Substitutions in a minibinder against a Cytophaga DUF6686 family protein

The starting design is a 64-residue minibinder: QSFFNSNSLFLVKFETEDGIPILVPLPFDASKLTKEIIEELKEDFKEFAEELGGEIVEVEFEEQ

Its target is a DUF6686 family protein from Cytophaga, or possibly one domain of it: MSEFCSINILCESPNGKIYTCDSCAEKVVFCYKNITQSMCKKYFNKFSKNVFNLNPKAFFKDFPFEKRIHIRTEWNALFYSFTKKEILEIQILLKQADFKLNLFDRYALYLN

Modelled complex:
């Protein structure tokens, strides 16, 4: 018998979506274009901080012929590769998701 | 009942560097929100807007 999963969308944009699932405790699903990665919350926080610490404008100013920034994943042999615009979009998505997760934790008694 | 109907939207507006507005709908139970909690929420959203490096955003709440 398959278990019903209630999805909680944290943020959404034309190219991406980040959500949690009630039956998959402590899992945050990151979707961006053709990438879908289910992350435990601890890793999601680490991944988010690593992306927040990127300065794409400075990077492409310092390396003007580069087209992409490579971001480490949980797997040493696998990197995500994003353009400046994609990094900026992802930073906004991650900040929204991080903010909502913290907000829901702080105000849990006041949610539906 | 939905907190996102036309008369009870909990809305925060930001402008990104590219001028894209961000809207953050929130599923709060309106019967539990006090003025004190609303002011705390406003401060949290103000800090969030500053974190995005964007313009100061007016936070608007609509009650049903």
């Amino acid at each position: 018998m398959s278990e019903f999963c209630s999805i909680n969308i944290l943020c959404e944009s034309p190219n991406g979506k980040i959500y949690t699932c009630d039956s998959c405790a402590e899992k945050v699903v990151f979707c961006y274009k053709n990438i879908t990665q289910s992350m435990c919350k601890k890793y999601f926080n680490k991944f988010s901080k690593n992306v927040f610490n990127l300065n794409p404008k400075a990077f492409f100013k310092d390396f003007p012929f580069e087209k992409r920034i490579h971001i480490r994943t949980e797997w040493n042999a696998l990197f995500y590769s994003f353009t400046k615009k994609e990094i900026l979009e992802i930073q906004i998505l991650l900040k929204q998701a991080d903010f909502k997760l913290n907000l829901f934790d702080r105000y849990a008694l006041y949610l539906n | 009942q939905s907190f996102f109907n036309s008369n009870s939207l909990f809305l925060v507006k930001f402008e990104t560097e590219d001028g894209i507005p961000i809207l953050v709908p929130l599923p709060f139970d309106a019967s539990k929100l006090t003025k004190e909690i609303i002011e705390e929420l406003k401060e949290d959203f103000k800090e969030f807007a500053e974190e995005l490096g964007g313009e100061i955003v007016e936070v608007e709440f609509e009650e049903q």

Every structure and binding effect described here is predicted by computation, not measured. Residues numbered above 64 are the target's, and the rest are the binder's unless stated otherwise.

The binder's second strand runs along a helical stretch of the target to its tail, where Pro27 and Asp29 form backbone hydrogen bonds with Asn112 and Tyr110. The binder's first helix covers Phe99, Leu103 and Tyr107, and its Asp44 forms a salt bridge with Arg106. Each mutant is built on and compared with the current lead, initially this design.

1. What do Pro27Lys, Phe28Thr, Asp29Gly and Phe48Pro do together? The mutant ranks far worse. No reliable pose emerges, so any explanation is inference: it removes the rings that touched the target's tail and Phe99, may loosen the strand with glycine, and puts proline in a helix.

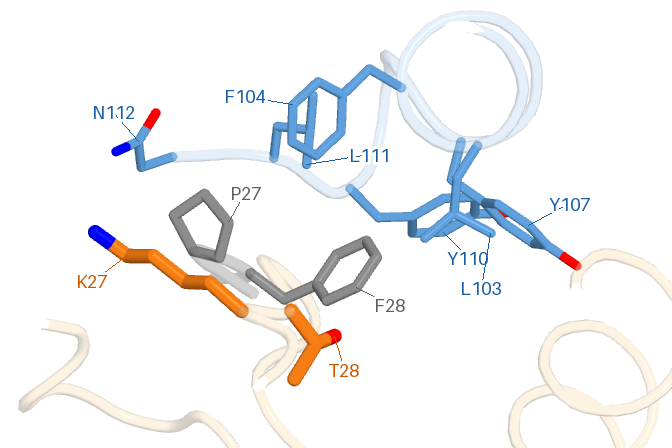
Phe28Thr and Pro27Lys are laid onto the starting pose near Leu103, Phe104, Tyr107 and Tyr110, with old side chains gray, new ones orange and target residues blue. Dashes in these pictures mark polar contacts in a single prediction; only those that persist from model to model count as bonds in the text.

2. How does Pro25Asp fare in the second strand? It is predicted to boost binding and becomes the current lead. Aspartate keeps the backbone hydrogen bond to Lys100 and adds a salt bridge with it. That charge pairing probably explains the gain, although Leu26 also reaches Phe104 and the helix sheds some packing.

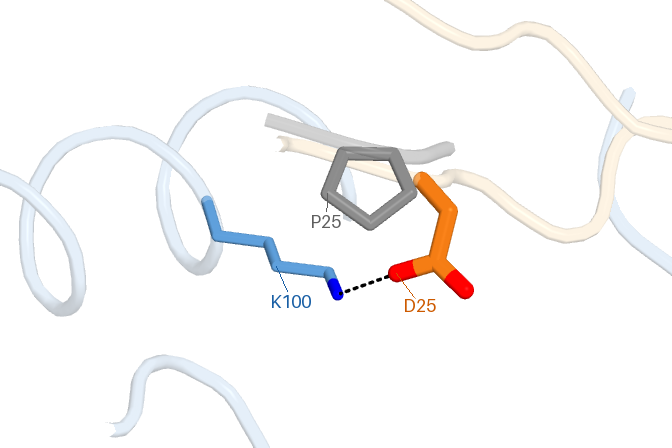
Pro25Asp is shown with the target's Lys100.

3. What follows from Leu26Arg, Ile37Trp, Leu41Phe and Asp44Asn? Predicted affinity is far lower, and the binder's placement is uncertain. Arginine brings charge to a position facing Leu103 and Phe104, the larger rings may crowd Tyr107, and asparagine cannot keep the salt bridge with Arg106.

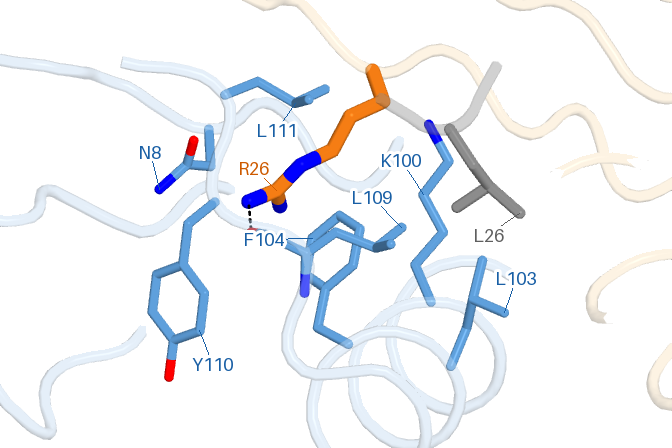
Leu26Arg appears with the target's Lys100, Leu103, Phe104 and Leu111.

4. What about Leu23Asp with Phe28Leu, both in the second strand? This mutant scores above the current lead and replaces it. Asp23 only grazes Gln96, while Leu28 keeps Tyr110 but gives up packing against Tyr107 and Leu111. Leu26 now reaches Leu111, and Glu40 and Leu41 gain backbone hydrogen bonds to Tyr107, so the smaller side chain may let its neighbors settle.

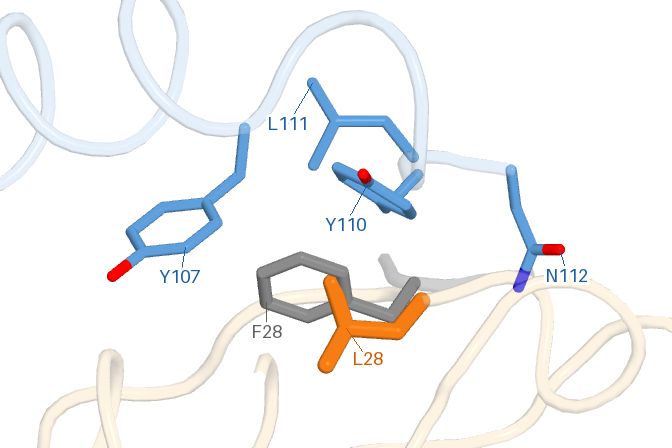
Phe28Leu is shown with the target's Tyr107, Tyr110, Leu111 and Asn112.

5. Where do Ile22Val, Val24Ile, Leu26Phe and Glu40Asp leave the design? It ranks better, and all four carry forward. Positions 22, 24 and 40 keep their partners, whereas Phe26 adds Lys100 and Tyr107 to Leu103, Phe104 and Leu111. The ring plausibly fills this largely hydrophobic patch more fully. Other gains may contribute, as Thr16 and Ile20 meet Ile92 and Asp18 pairs with the target's Lys57, though Pro27 loses its backbone bond to Asn112.

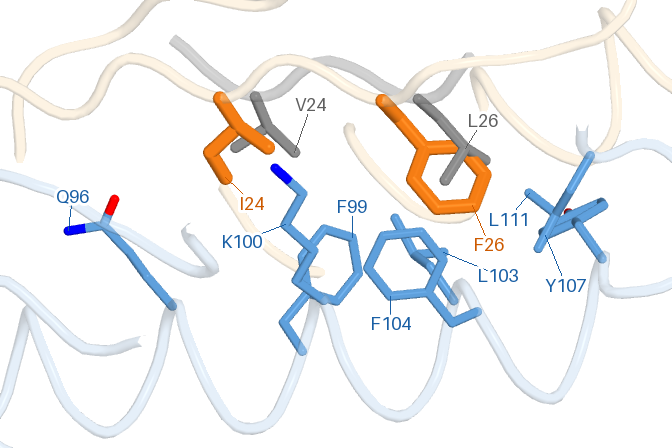
Leu26Phe and Val24Ile appear with the target's Phe99, Leu103, Phe104, Tyr107 and Leu111.

6. What is the effect of Asn7Lys, Phe14Ile, Glu17Asp and Glu51Tyr? Predicted affinity is higher, making this the current lead. Lys7 in the first strand rests against Asn112, which asparagine only brushed, and Tyr51 in the helix trades a salt bridge with Lys95 for packing against it. Either could be responsible, while Ile14 and Asp17 make no lasting target contact.

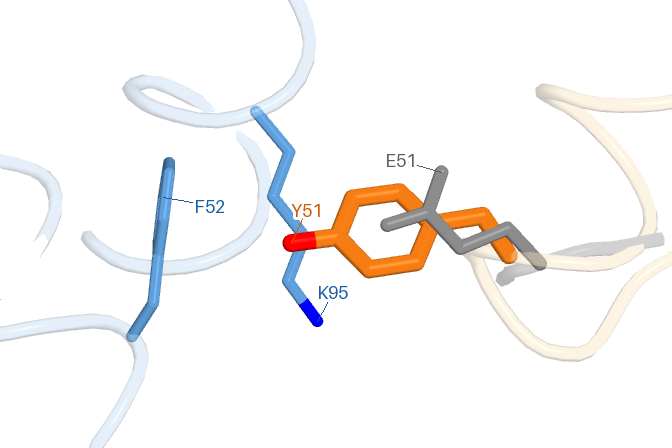
Glu51Tyr is shown with the target's Phe52 and Lys95.

7. Does Phe4Asn alter the prediction? The mutant ranks about level with the current lead, which stays. Neither side chain at this loop position holds a contact with the target.

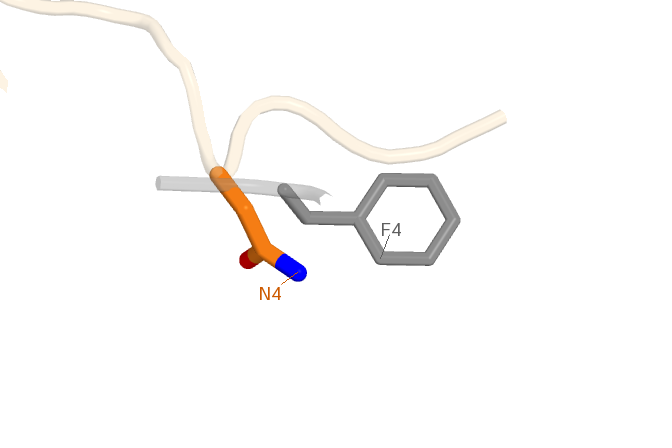
Phe4Asn is shown with no target residue near enough to draw.

8. How does the loop substitution Asp18Glu compare? Predicted affinity is essentially unchanged, and it is not kept. Aspartate has no stable partner in the current lead, and the longer glutamate merely skims the target's Lys57.

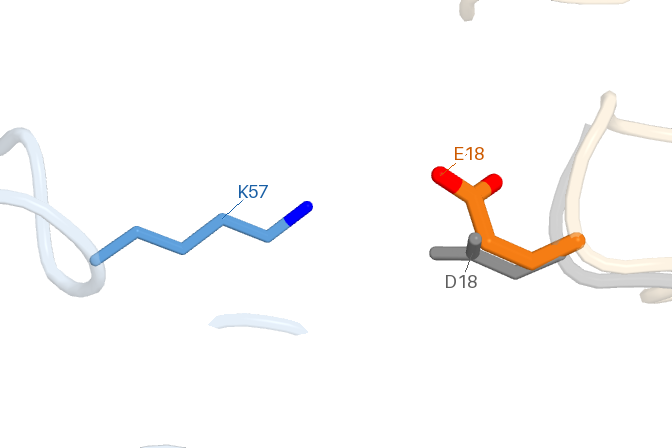
Asp18Glu appears with the target's Lys57.

9. What if Asp18Glu comes with Ile37Val? The pair scores about the same as the current lead and is set aside. Glu18 finds no lasting partner, and valine in the helix touches Tyr107 and Tyr110 as isoleucine does.

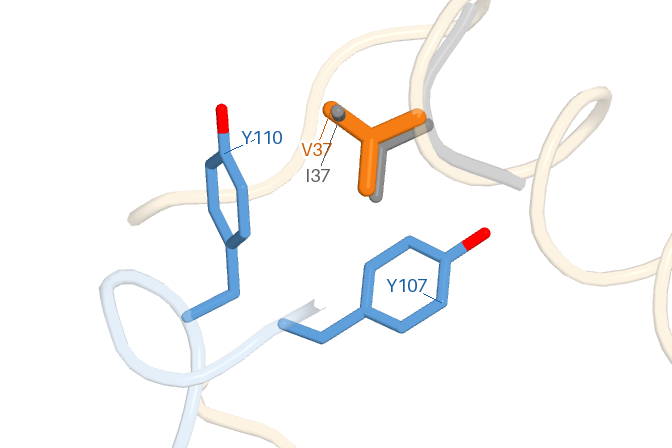
Ile37Val is shown with the target's Tyr107 and Tyr110.

10. What comes of Asp23Tyr and Lys32Glu? They are predicted to diminish binding. Position 23 still only grazes Gln96, but loop residue 32 loses its hydrogen bond to the Leu109 backbone and most of its contact with Tyr110. Leu28 also leaves Tyr110. Lys32Glu seems the likelier cause, since a carboxylate cannot donate a hydrogen bond as lysine does.

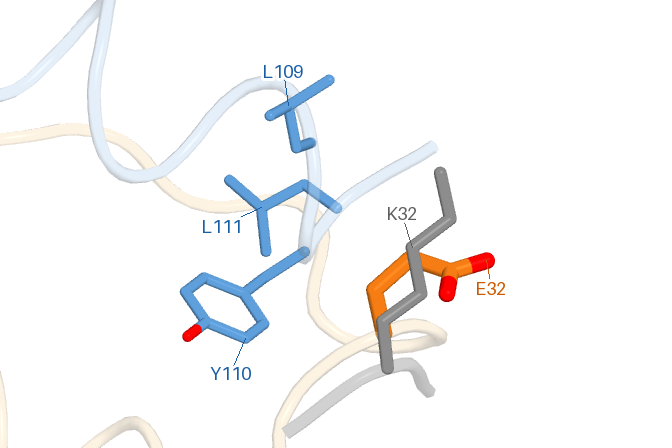
Lys32Glu appears with the target's Leu109, Tyr110 and Leu111.

11. How do Asn5Lys, Asp23His, Phe26Glu and Leu28Ile fare? The mutant scores far below the current lead. Glu26 gives up Phe104, Tyr107 and Leu111 and pairs with Lys100, while Asp25 loses both its bonds to that lysine. The salt bridge apparently just moves, at the cost of hydrophobic packing.

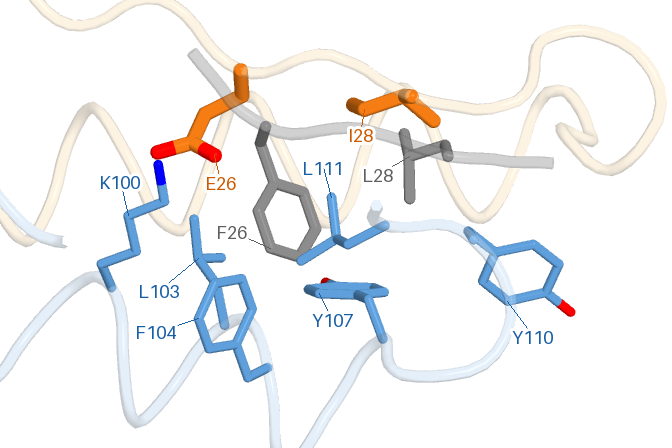
Phe26Glu and Leu28Ile are shown with the target's Lys100, Leu103, Tyr110 and Leu111.

12. What happens with Phe26Leu, Asp44Glu, Phe48Asp and Leu52Phe? Predicted affinity is much lower. Leu26 lacks the ring's contacts with Leu103, Phe104 and Leu111. Asp48 pairs with Arg106, and the binder's Phe52 takes over the patch formed by Lys95, Gln96 and Phe99. This suggests a shifted helix, and the Asp25 salt bridge is lost as well.

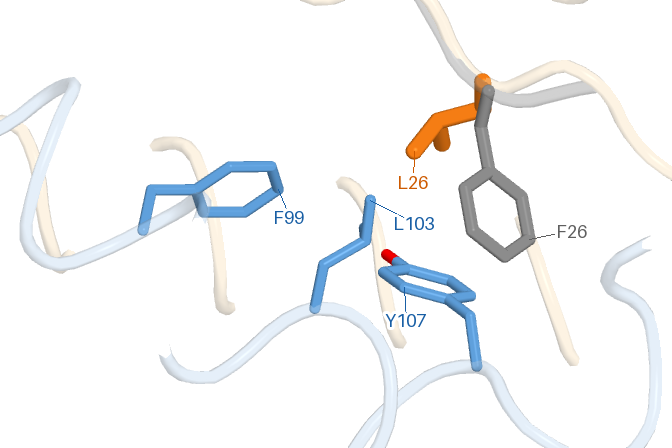
Phe26Leu appears with the target's Phe99, Leu103 and Tyr107, the old binder laid onto the new pose.

13. What does Leu52Asn do in the helix? It ranks far worse. A hydrogen bond to Lys95 replaces packing against it, and Ile20 loses Ile92. Leucine probably suits the lysine's hydrocarbon stem, whereas a hydrogen bond must compete with water.

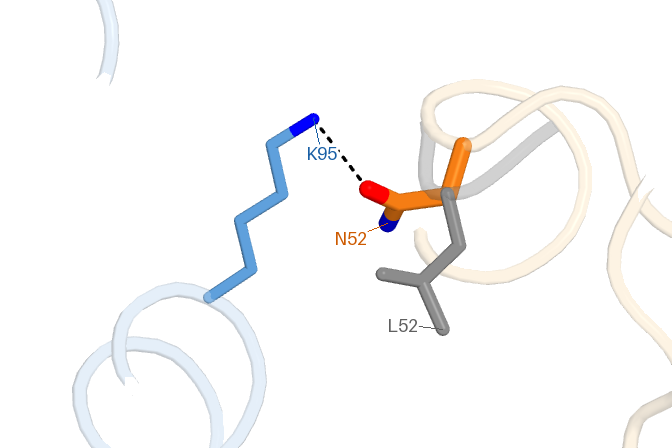
Leu52Asn is shown with the target's Lys95.

14. And Ile20Val, Leu28Ile, Asp40Phe and Phe45Asn? Together they are predicted to diminish binding greatly. The binder sits differently, with residue 28 moving from Tyr110 to Phe99 and Phe40 spreading over Leu103, Arg106, Tyr107 and Tyr110. Asn45 no longer covers Phe99 and Leu103, so relocating the helix's aromatic ring may drive the rearrangement.

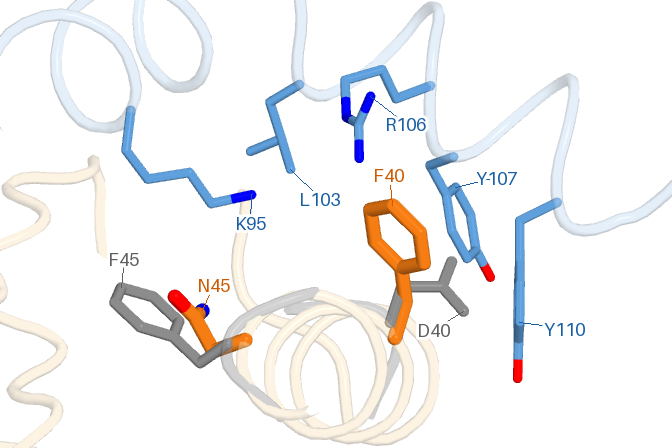
Asp40Phe and Phe45Asn appear with the target's Lys95, Leu103, Arg106 and Tyr107, the old binder laid onto the new pose.

15. Where does a mutant with Pro27Asp, Leu28Gly, Leu33Glu and Asp40Glu stand? It scores far below the current lead and has no dependable pose. Removing the side chains that met Phe104 and Tyr110 may undo the strand's grip, but there are no new contacts to confirm this.

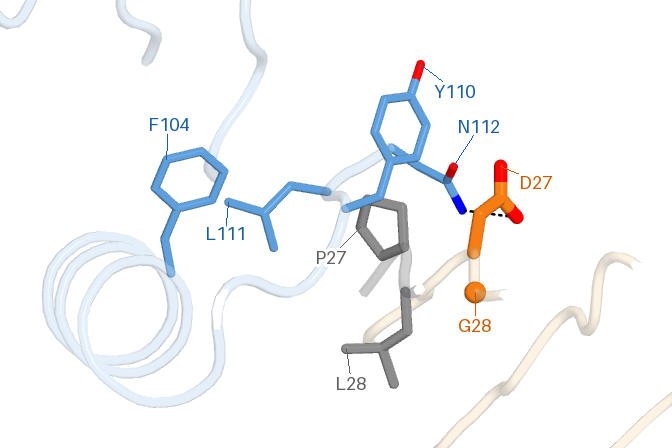
Pro27Asp and Leu28Gly are shown with the target's Phe104, Tyr110, Leu111 and Asn112.

16. What does Ile37Val do alone? Predicted affinity holds roughly steady, and the current lead keeps isoleucine. Both branched side chains lie against Tyr107 and Tyr110, so the extra carbon seems dispensable.

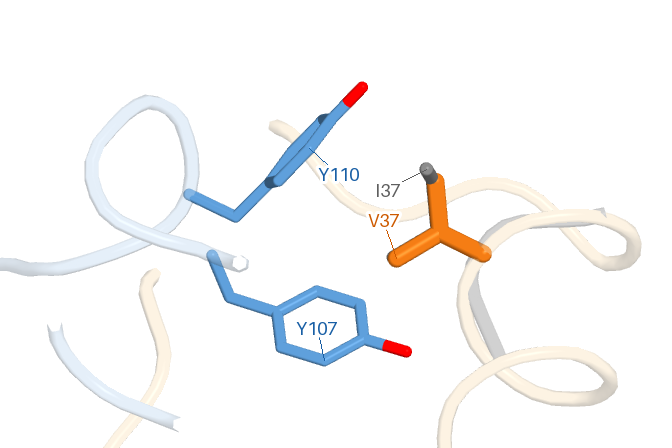
Ile37Val appears beside the target's Tyr107 and Tyr110.

17. What results from Leu28Ile, Leu33Val, Asp44Ala and Phe48Met? The mutant ranks much worse. Alanine forfeits the salt bridge with Arg106 and the hydrogen bond to Tyr107, Met48 loses Lys95, and the strand loses packing against Phe99 and Phe104. The missing aspartate is a plausible cause, though it is not tested alone.

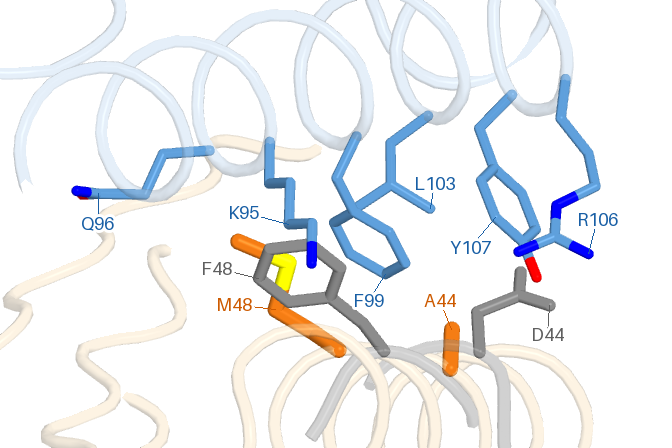
Asp44Ala and Phe48Met are shown with the target's Lys95, Phe99, Arg106 and Tyr107.

18. How do Asp25Asn, Phe26Tyr, Asp29Leu and Tyr51Phe compare? Predicted affinity is far lower. Neutral Asn25 loses the salt bridge with Lys100, and Tyr26 hydrogen-bonds to the Leu103 backbone but leaves Phe104 and Tyr107. Added packing by Leu29 and Phe51 apparently cannot compensate.

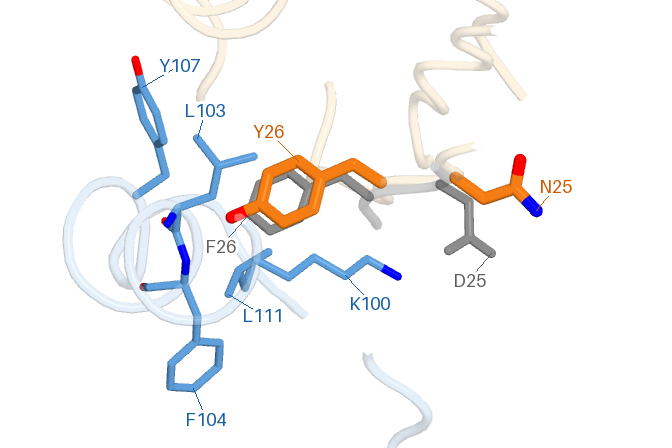
Phe26Tyr and Asp25Asn appear with the target's Lys100, Leu103, Phe104 and Tyr107.

The best design is mutant 6, which also inherits the substitutions of mutants 2, 4 and 5. It ranks far better than the start and has a confidently predicted interface. Its sequence is: QSFFNSKSLFLVKIETDDGIPVDIDFPLDASKLTKEIIEDLKEDFKEFAEYLGGEIVEVEFEEQ

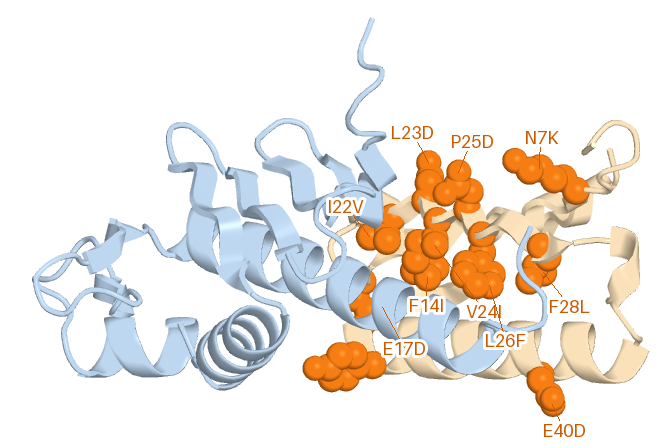
The whole final complex shows the target in pale blue and the binder in pale orange, with side chains that differ from the start as orange spheres.

Against this target, the predictions favor a strand and helix that together cover Phe99, Leu103, Phe104, Tyr107 and Tyr110 with hydrophobic side chains. That means phenylalanine at binder positions 26, 45 and 48, proline at 27, leucine at 28 and 41, and isoleucine or valine at 37. Around this core they favor aspartate at 25 for Lys100 and at 44 for Arg106, leucine at 52 against Lys95, and hydrogen bonds to the target's tail from Lys32 and the backbone of residue 29. Loop positions 4 and 18 tolerate the substitutions tried.

The predictions disfavor polar or charged replacements in the hydrophobic core, neutralizing Asp25 or Asp44, reversing the charge at 32, and putting glycine in the strand or proline in the helix. The preferences for aspartate over proline at 25 and leucine over asparagine at 52 rest on single substitutions, while the others are inferred from contacts and combined changes.